# A minibinder against a Campylobacterales nuclease-like protein

The starting design was a 90-residue minibinder that lay along a strand of its target, a putative restriction endonuclease domain-containing protein from Campylobacterales, and reached across to a nearby helix. All structures and binding changes described here were predicted by computer, not measured in the lab.

Target: MAPAPMVTHQALANMIAHQLTSASEECEACMVASEVDWKISDDTVLRPDVVLVCNEQNDAYLTKAPEIVVEVISKATAKRDEKYKFEIYEKEKVKYYVLIYPDDLKAKVYKLDDKKFDKQGDFTQETFHFEETACDVSVDFERVFRKFRK

Starting design: SREELRRMLLEAAEELRRRYGIDLEVDPEGWVRLPDGDAVRVPDANEVEITEDDDEITLTMTYRDDDGEVLGTLEIIFSREGYALDVIRR

Here is the predicted structure of the unmutated complex.
Amino acid sequence: MAPAPMVTHQALANMIAHQLTSASEECEACMVASEVDWKISDDTVLRPDVVLVCNEQNDAYLTKAPEIVVEVISKATAKRDEKYKFEIYEKEKVKYYVLIYPDDLKAKVYKLDDKKFDKQGDFTQETFHFEETACDVSVDFERVFRKFRK
Amino acid sequence: SREELRRMLLEAAEELRRRYGIDLEVDPEGWVRLPDGDAVRVPDANEVEITEDDDEITLTMTYRDDDGEVLGTLEIIFSREGYALDVIRR
Repeated sequence: MAPAPMVTHQALANMIAHQLTSASEECEACMVASEVDWKISDDTVLRPDVVLVCNEQNDAYLTKAPEIVVEVISKATAKRDEKYKFEIYEKEKVKYYVLIYPDDLKAKVYKLDDKKFDKQGDFTQETFHFEETACDVSVDFERVFRKFRK
Repeated sequence: SREELRRMLLEAAEELRRRYGIDLEVDPEGWVRLPDGDAVRVPDANEVEITEDDDEITLTMTYRDDDGEVLGTLEIIFSREGYALDVIRR
């Protein structure tokens, strides 16, 4: 049984991290990081694929909720990303949760609204603007998915 | 003790690898690192069990007192392909 392609997952994560980093270049309050530990509590650490986190001063791991979390999904991990992590990110007040689906070449974006994630839509070719974050950032999903289209 | 728990977790991790191809990393402080990089700290537990049901493998860590009462559990559920599907604390 073949696992999900690691190259495609990493390439998609890199594309989003690049766009977020470029969009936040003038923003001193925030940084974009990949595969860093976020210590949520004394017994739970998550390692999101990509984050945009603001006003973090700890260099060993993140202690503040990122404003944007991105997870790249495989079929085998979808339940965990869509339920377990979804509920944690919501409870911990992550402002935006982005799920990238390599098999469908689409993104689902959720925005925290009154303690609940509200789905903003499915995106394949659009630019999404992440409002109410400490930095003005956007992601161009057409460019994120362009190289993987048949 | 935490030393005994770590020994049981290392034995369980080896069994998960040997029997199911599941990679679980155990550190000296009792954290377990899941295959996707997430980590959970195992509570004070005195029983560690691996069970298999359908196409899922469950690692269960239980704290049972001297009277046999379960005071807490941590379950980690894996697919046969080695992906962590769920983490349940009770």

The binder's Ala39 and Arg41 paired backbone to backbone with target Val45 and Asp43, while its Trp31 rested on target Asp42 through Val45. Binder Asp36 and Asp38 formed salt bridges with Arg80 and Lys85 of the target helix, and binder Arg33 and Arg89 with target Asp37 and Asp43, respectively. Each candidate was made from the best design so far, called the baseline, and compared with it.

## The target strand and the binder's periphery

The first candidate was V40F+A84V. Binder Val40 had only grazed target Asp43 and Tyr84, and binder Ala84 had scarcely reached target Arg80. The variant gained greatly in predicted affinity and became the baseline. The new phenylalanine settled against target Thr44 and the valine against target Arg80, although other binder contacts with target Tyr84 and Lys85 lapsed. Larger side chains plausibly filled empty space, but neither swap was tested alone.

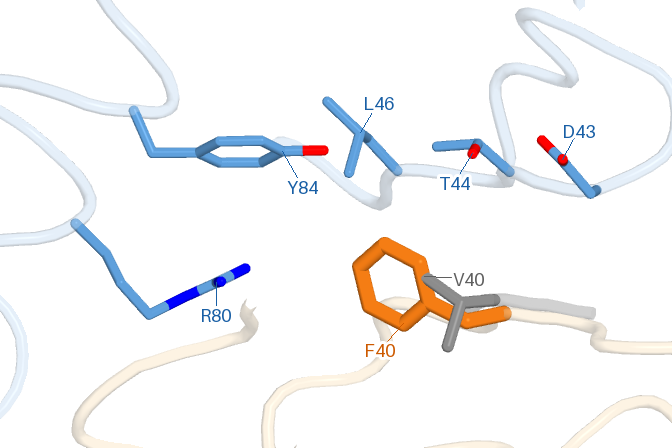
V40F, with the old side chain gray, the new one orange, and target Asp43, Thr44, Leu46, Arg80 and Tyr84 blue. The close-ups each come from a single predicted structure, whose polar contacts are dashed; some don't hold up in repeat predictions, and the text doesn't count them.

Y20V+D44N changed a helix residue and a loop residue of the binder, neither in steady contact with the target. Relative to the baseline, it was predicted to bind better, and both swaps were kept. The new residues also stayed clear of the target, so any effect was presumably indirect. Binder Phe40 now reached target Leu46, binder Arg41 bridged to target Asp42, and binder Pro43 met target Asp43, while binder Tyr83 left target Pro3.

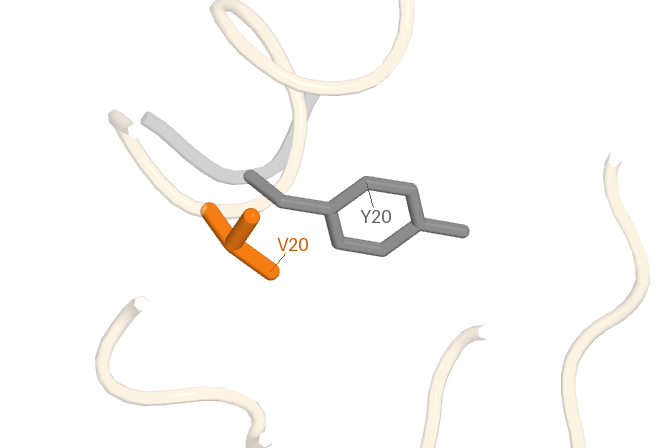
Y20V, with the old binder laid onto the new pose and no target residue near enough to draw.

W31R+R89H replaced the tryptophan covering target Asp42 through Val45 and the arginine bonded to target Asp43 and Thr44. In a word, the prediction was worse, and by a wide margin. Binder Arg31 touched target Val45 and hydrogen-bonded to the target's Asp42 backbone, but sat near the like charge of target Lys39. Binder His89 turned to target Tyr84. Lost aromatic cover, repulsion and lost polar bonds could all have contributed.

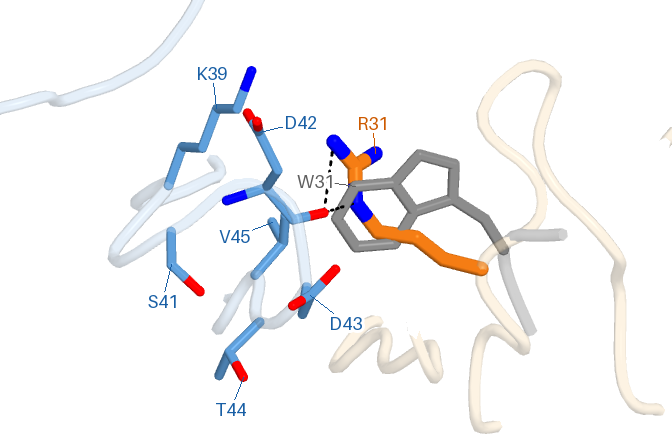
W31R beside target Lys39 and Ser41 through Val45.

## The target helix and acidic loop

V84A+L85E altered the binder's Val84, which leaned on target Arg80, and its Leu85, which brushed target Lys79. Computed affinity following these swaps increased, and the candidate became the baseline. The restored alanine still touched target Arg80 and added a backbone hydrogen bond to it. The glutamate formed a salt bridge with target Lys79, and binder Asp36 gained contact with target Thr77. The loop may have seated better against the helix, though the share of each swap was unresolved.

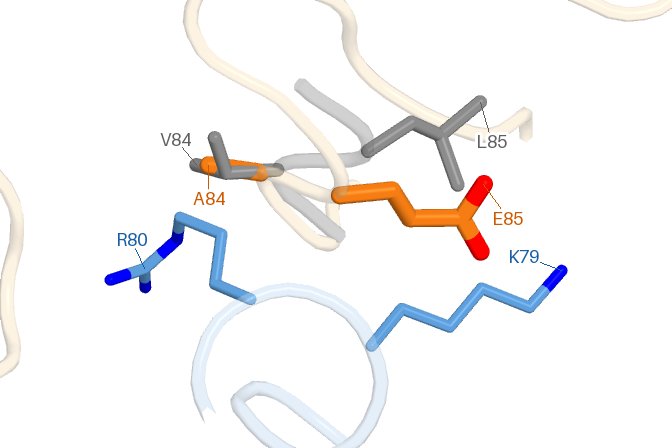
V84A+L85E beside target Lys79 and Arg80.

In D36E+R41Y, the old aspartate had contacted target Thr77 and Arg80, and the old arginine target Asp42 and Asp43. If these swaps were introduced, binding was expected to weaken. The glutamate reproduced the aspartate's contacts. The tyrosine kept the backbone pairing with target Asp43 but lost the salt bridge and hydrogen bond to target Asp42. Removing a positive charge beside this acidic loop seemed the likelier cause.

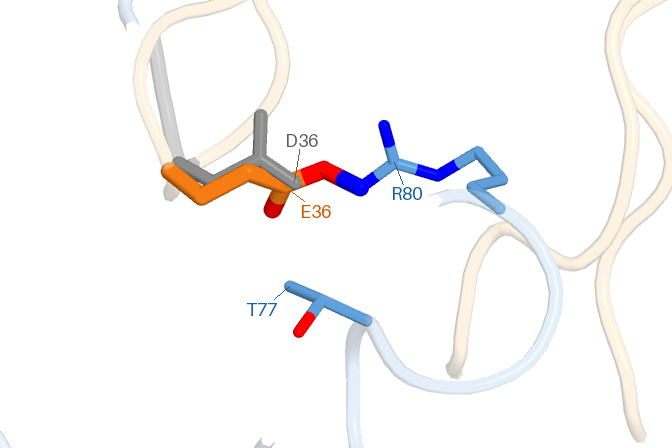
D36E beside target Thr77 and Arg80.

E85Y+D86R exchanged the glutamate paired with target Lys79 and an aspartate that skimmed target Arg80, Lys83 and Tyr84. With these installed, the design was modelled as an inferior binder. The tyrosine made only glancing contacts, the arginine made no steady ones, and binder Ala84 came away from target Arg80. Trading acidic residues for bulk and positive charge probably suited this basic helix poorly.

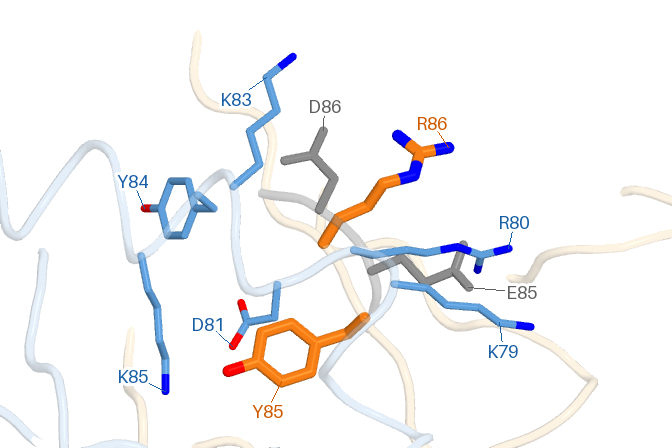
E85Y+D86R beside target Lys79, Arg80, Lys83 and Tyr84.

E85D+R89Q shortened the acid facing target Lys79 and neutralized the arginine bonded to target Asp43 and Thr44. The variant roughly kept its predicted affinity, and the baseline stood. The aspartate preserved the salt bridge. The glutamine retained hydrogen bonds to the target's Asp43 backbone and Thr44 and added one to its Tyr84, suggesting that hydrogen bonding mattered more than charge at binder position 89.

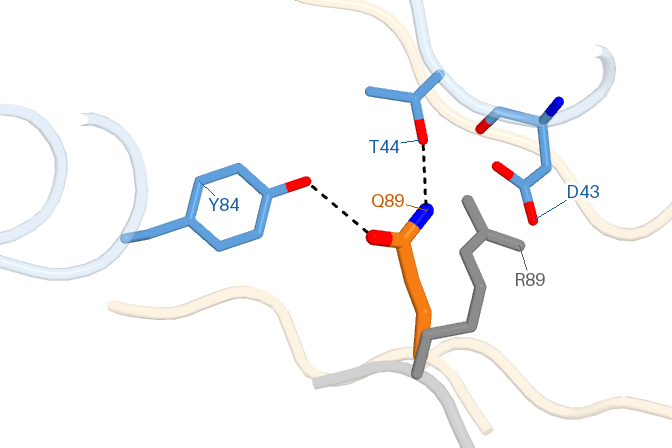
R89Q beside target Asp43, Thr44 and Tyr84.

L34N+R89F replaced a leucine resting on target Arg80 and the same arginine at target Asp43 and Thr44. Against the baseline, it was predicted to bind far worse. The binder could not be placed reliably, so no contacts explained the result. In principle, asparagine offered less nonpolar surface, and a phenyl ring could not supply the arginine's hydrogen bonds.

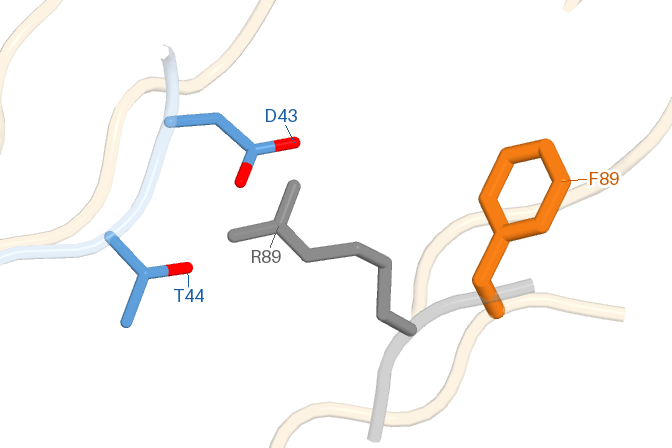
R89F with target Asp43 and Thr44.

## The paired strands and their flanks

R33W+F40A removed the arginine bridged to target Asp37 and the ring lodged among target Thr44, Leu46 and Tyr84. Summed up briefly, the computed outcome was much worse. The tryptophan lay on target Val45, the alanine hardly reached the target, and binder Ala84 lost its hold on target Arg80. The vacated space and the missing salt bridge were both plausible costs.

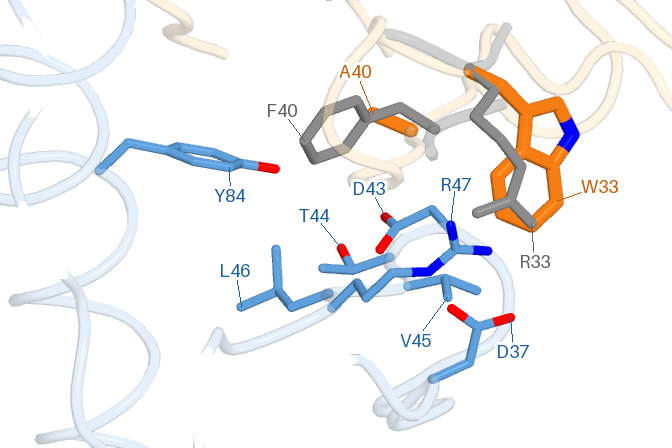
R33W+F40A with target Asp37, Thr44, Val45, Leu46 and Tyr84.

A39L+Y83E changed the alanine paired with target Val45 and the loop tyrosine lying on target Lys75 and Ala76. With the baseline as reference, predicted affinity decreased sharply. The leucine kept the backbone pairing and added packing on target Val45, but the glutamate touched only target Ala76, and binder Arg33 lost its bridge to target Asp37. Either crowding by leucine or loss of the aromatic ring could have been responsible.

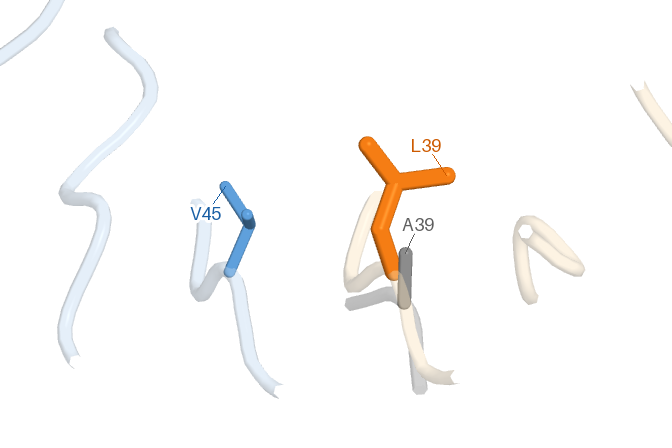
A39L beside target Val45.

D38N+R41Y replaced the arginine at the target's acidic loop along with binder Asp38, which touched the target's Leu46, hydrogen-bonded to its Arg47 backbone and bridged to its Arg80 and Lys85. Introducing this pair was expected to weaken binding greatly. The asparagine kept everything except the salt bridges, and the tyrosine again lost target Asp42. The drop exceeded that of D36E+R41Y, suggesting that the negative charge at binder position 38 mattered.

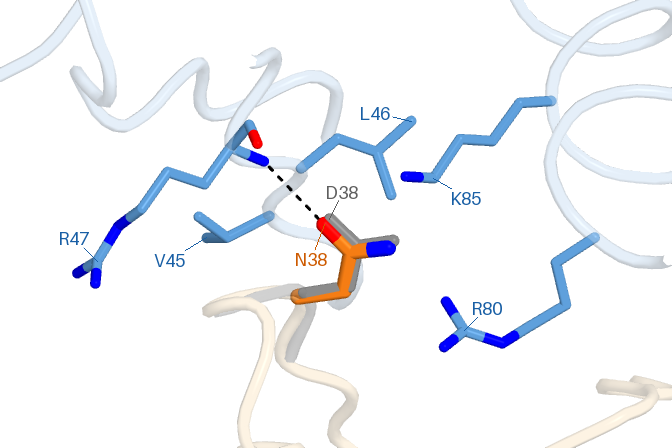
D38N beside target Leu46, Arg47, Arg80 and Lys85.

N44D+E85L reverted a loop asparagine with no steady target contact and replaced the glutamate paired with target Lys79. With both installed, the design was predicted to be an about equivalent binder, and it was not adopted. The aspartate remained out of contact, and the leucine only brushed target Lys79 and Arg80. The salt bridge to the lysine therefore looked dispensable, which cast doubt on it as the source of the gain from V84A+L85E.

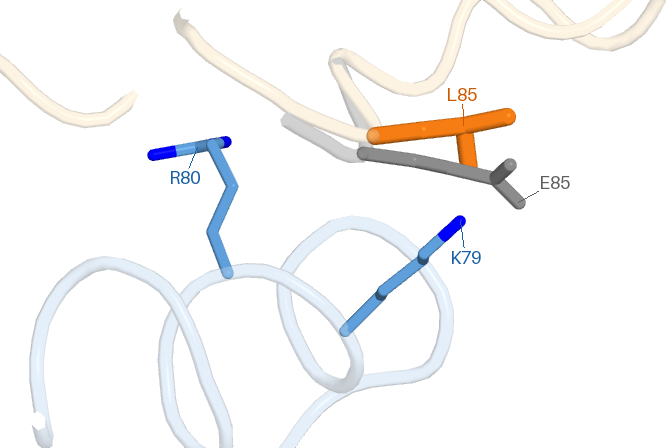
E85L beside target Lys79 and Arg80.

## Between the target's strand and helix

D38T+R41H again changed the aspartate bridging target Arg80 and Lys85 and the arginine bridging target Asp42. The variant lost a great deal of modelled affinity. The threonine retained only contact with target Leu46, and the histidine only its contacts with target Asp43. Binder Trp31 and Phe40 also lost some packing. Giving up charge pairs on both sides probably loosened the interface.

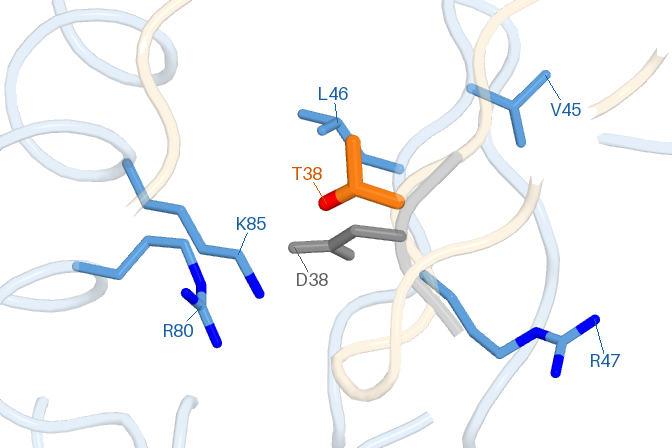
D38T beside target Leu46, Arg47, Arg80 and Lys85.

R33K+D38K put lysines in place of the arginine paired with target Asp37 and the aspartate paired with target Arg80 and Lys85. Compared with the baseline, it was expected to bind far worse. No dependable arrangement of the complex emerged. Repulsion between binder Lys38 and the basic helix was a reasonable inference, consistent with the other losses of that acid.

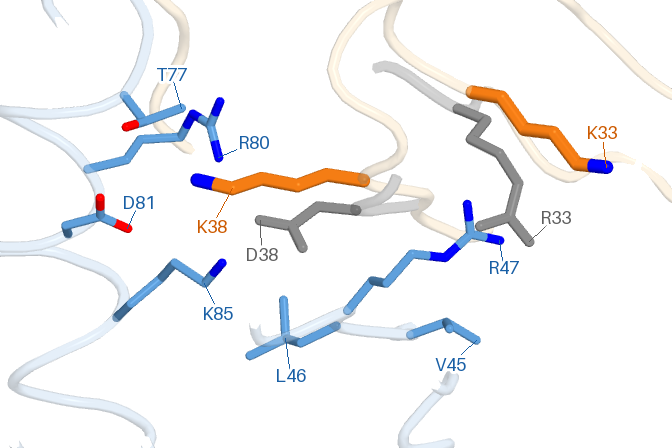
R33K+D38K laid onto the earlier design's pose, with target Arg47, Arg80, Asp81 and Lys85.

D36W+F40I replaced the aspartate at target Thr77 and Arg80 and the phenylalanine among target Thr44, Leu46 and Tyr84. The predicted verdict, in short, was far worse. The tryptophan lay against target Arg80, which lost its salt bridges from binder positions 36 and 38, and the isoleucine made only marginal contacts. Like valine and alanine, it apparently lacked the ring's reach, although the tryptophan may have done as much harm.

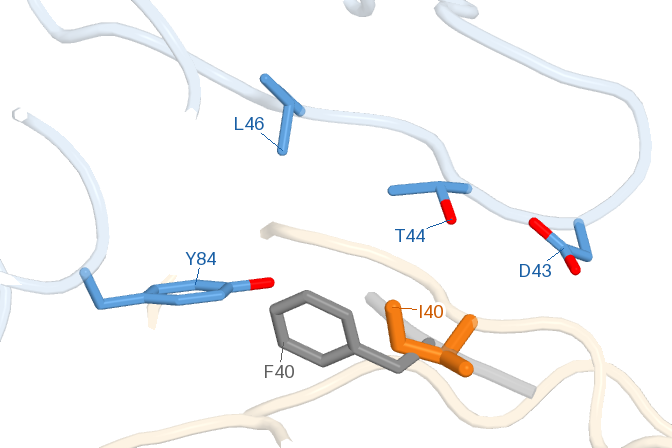
F40I beside target Asp43, Thr44, Leu46 and Tyr84.

G37I+R89K changed a strand glycine that just reached target Asp37 and Arg47, and the arginine bonded to target Asp43 and Thr44. Computed affinity after these swaps fell steeply. The binder's placement was too uncertain to read contacts from. Isoleucine may not have fitted where glycine did, and lysine may have failed to reproduce the arginine's hydrogen bonds.

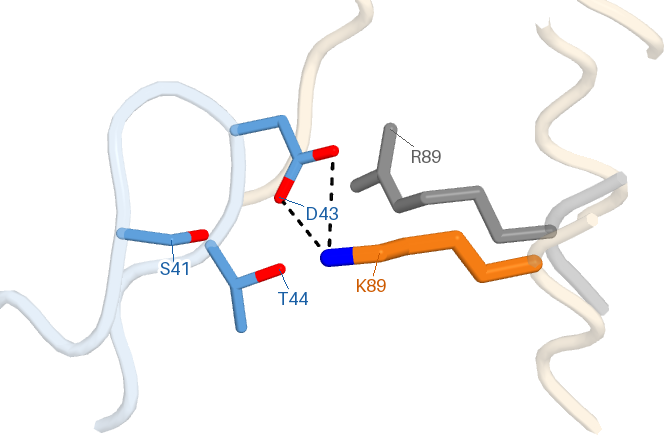
R89K with target Ser41, Asp43 and Thr44.

## The whole interface

The best design was the baseline established by V84A+L85E. It carried Y20V+V40F+D44N+L85E, with binder position 84 back at alanine. Its interface was confidently modelled, and it was predicted to bind far better than the start.

Final design: SREELRRMLLEAAEELRRRVGIDLEVDPEGWVRLPDGDAFRVPNANEVEITEDDDEITLTMTYRDDDGEVLGTLEIIFSREGYAEDVIRR

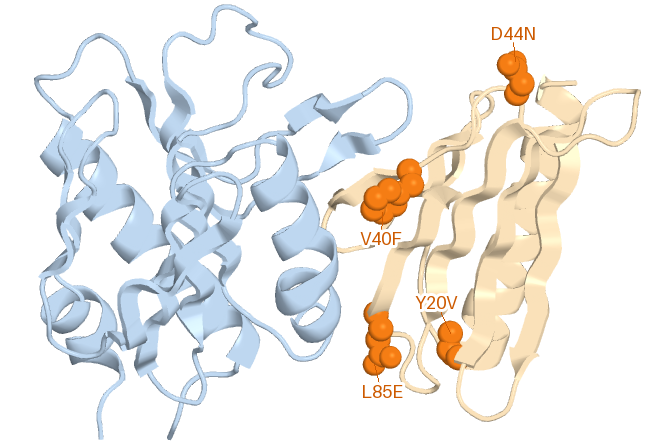
The final complex, with the target pale blue, the binder pale orange, and side chains that differ from the start as orange spheres.

The predictions favored a binder whose positions 39 and 41 paired with the target backbone, flanked by aromatic side chains: Trp31 over the target's Asp42 through Val45, and Phe40 among its Thr44, Leu46 and Tyr84. They also favored complementary charges, with binder Asp38 and an acid at 36 facing the basic helix, and binder Arg33 and Arg41 facing target Asp37 and Asp42. Binder position 89 suited arginine or glutamine as a hydrogen-bond donor, and position 85 accepted either acid or leucine. The best design also kept binder Leu34 and Tyr83 for packing, and small residues at 37, 39 and 84.

The predictions disfavored neutralizing or reversing binder Asp38, shrinking binder Phe40, giving up binder Arg41, and adding positive charge near target Lys39 or the basic helix. Because every candidate combined swaps, these preferences remained inferences, firmest where different candidates agreed.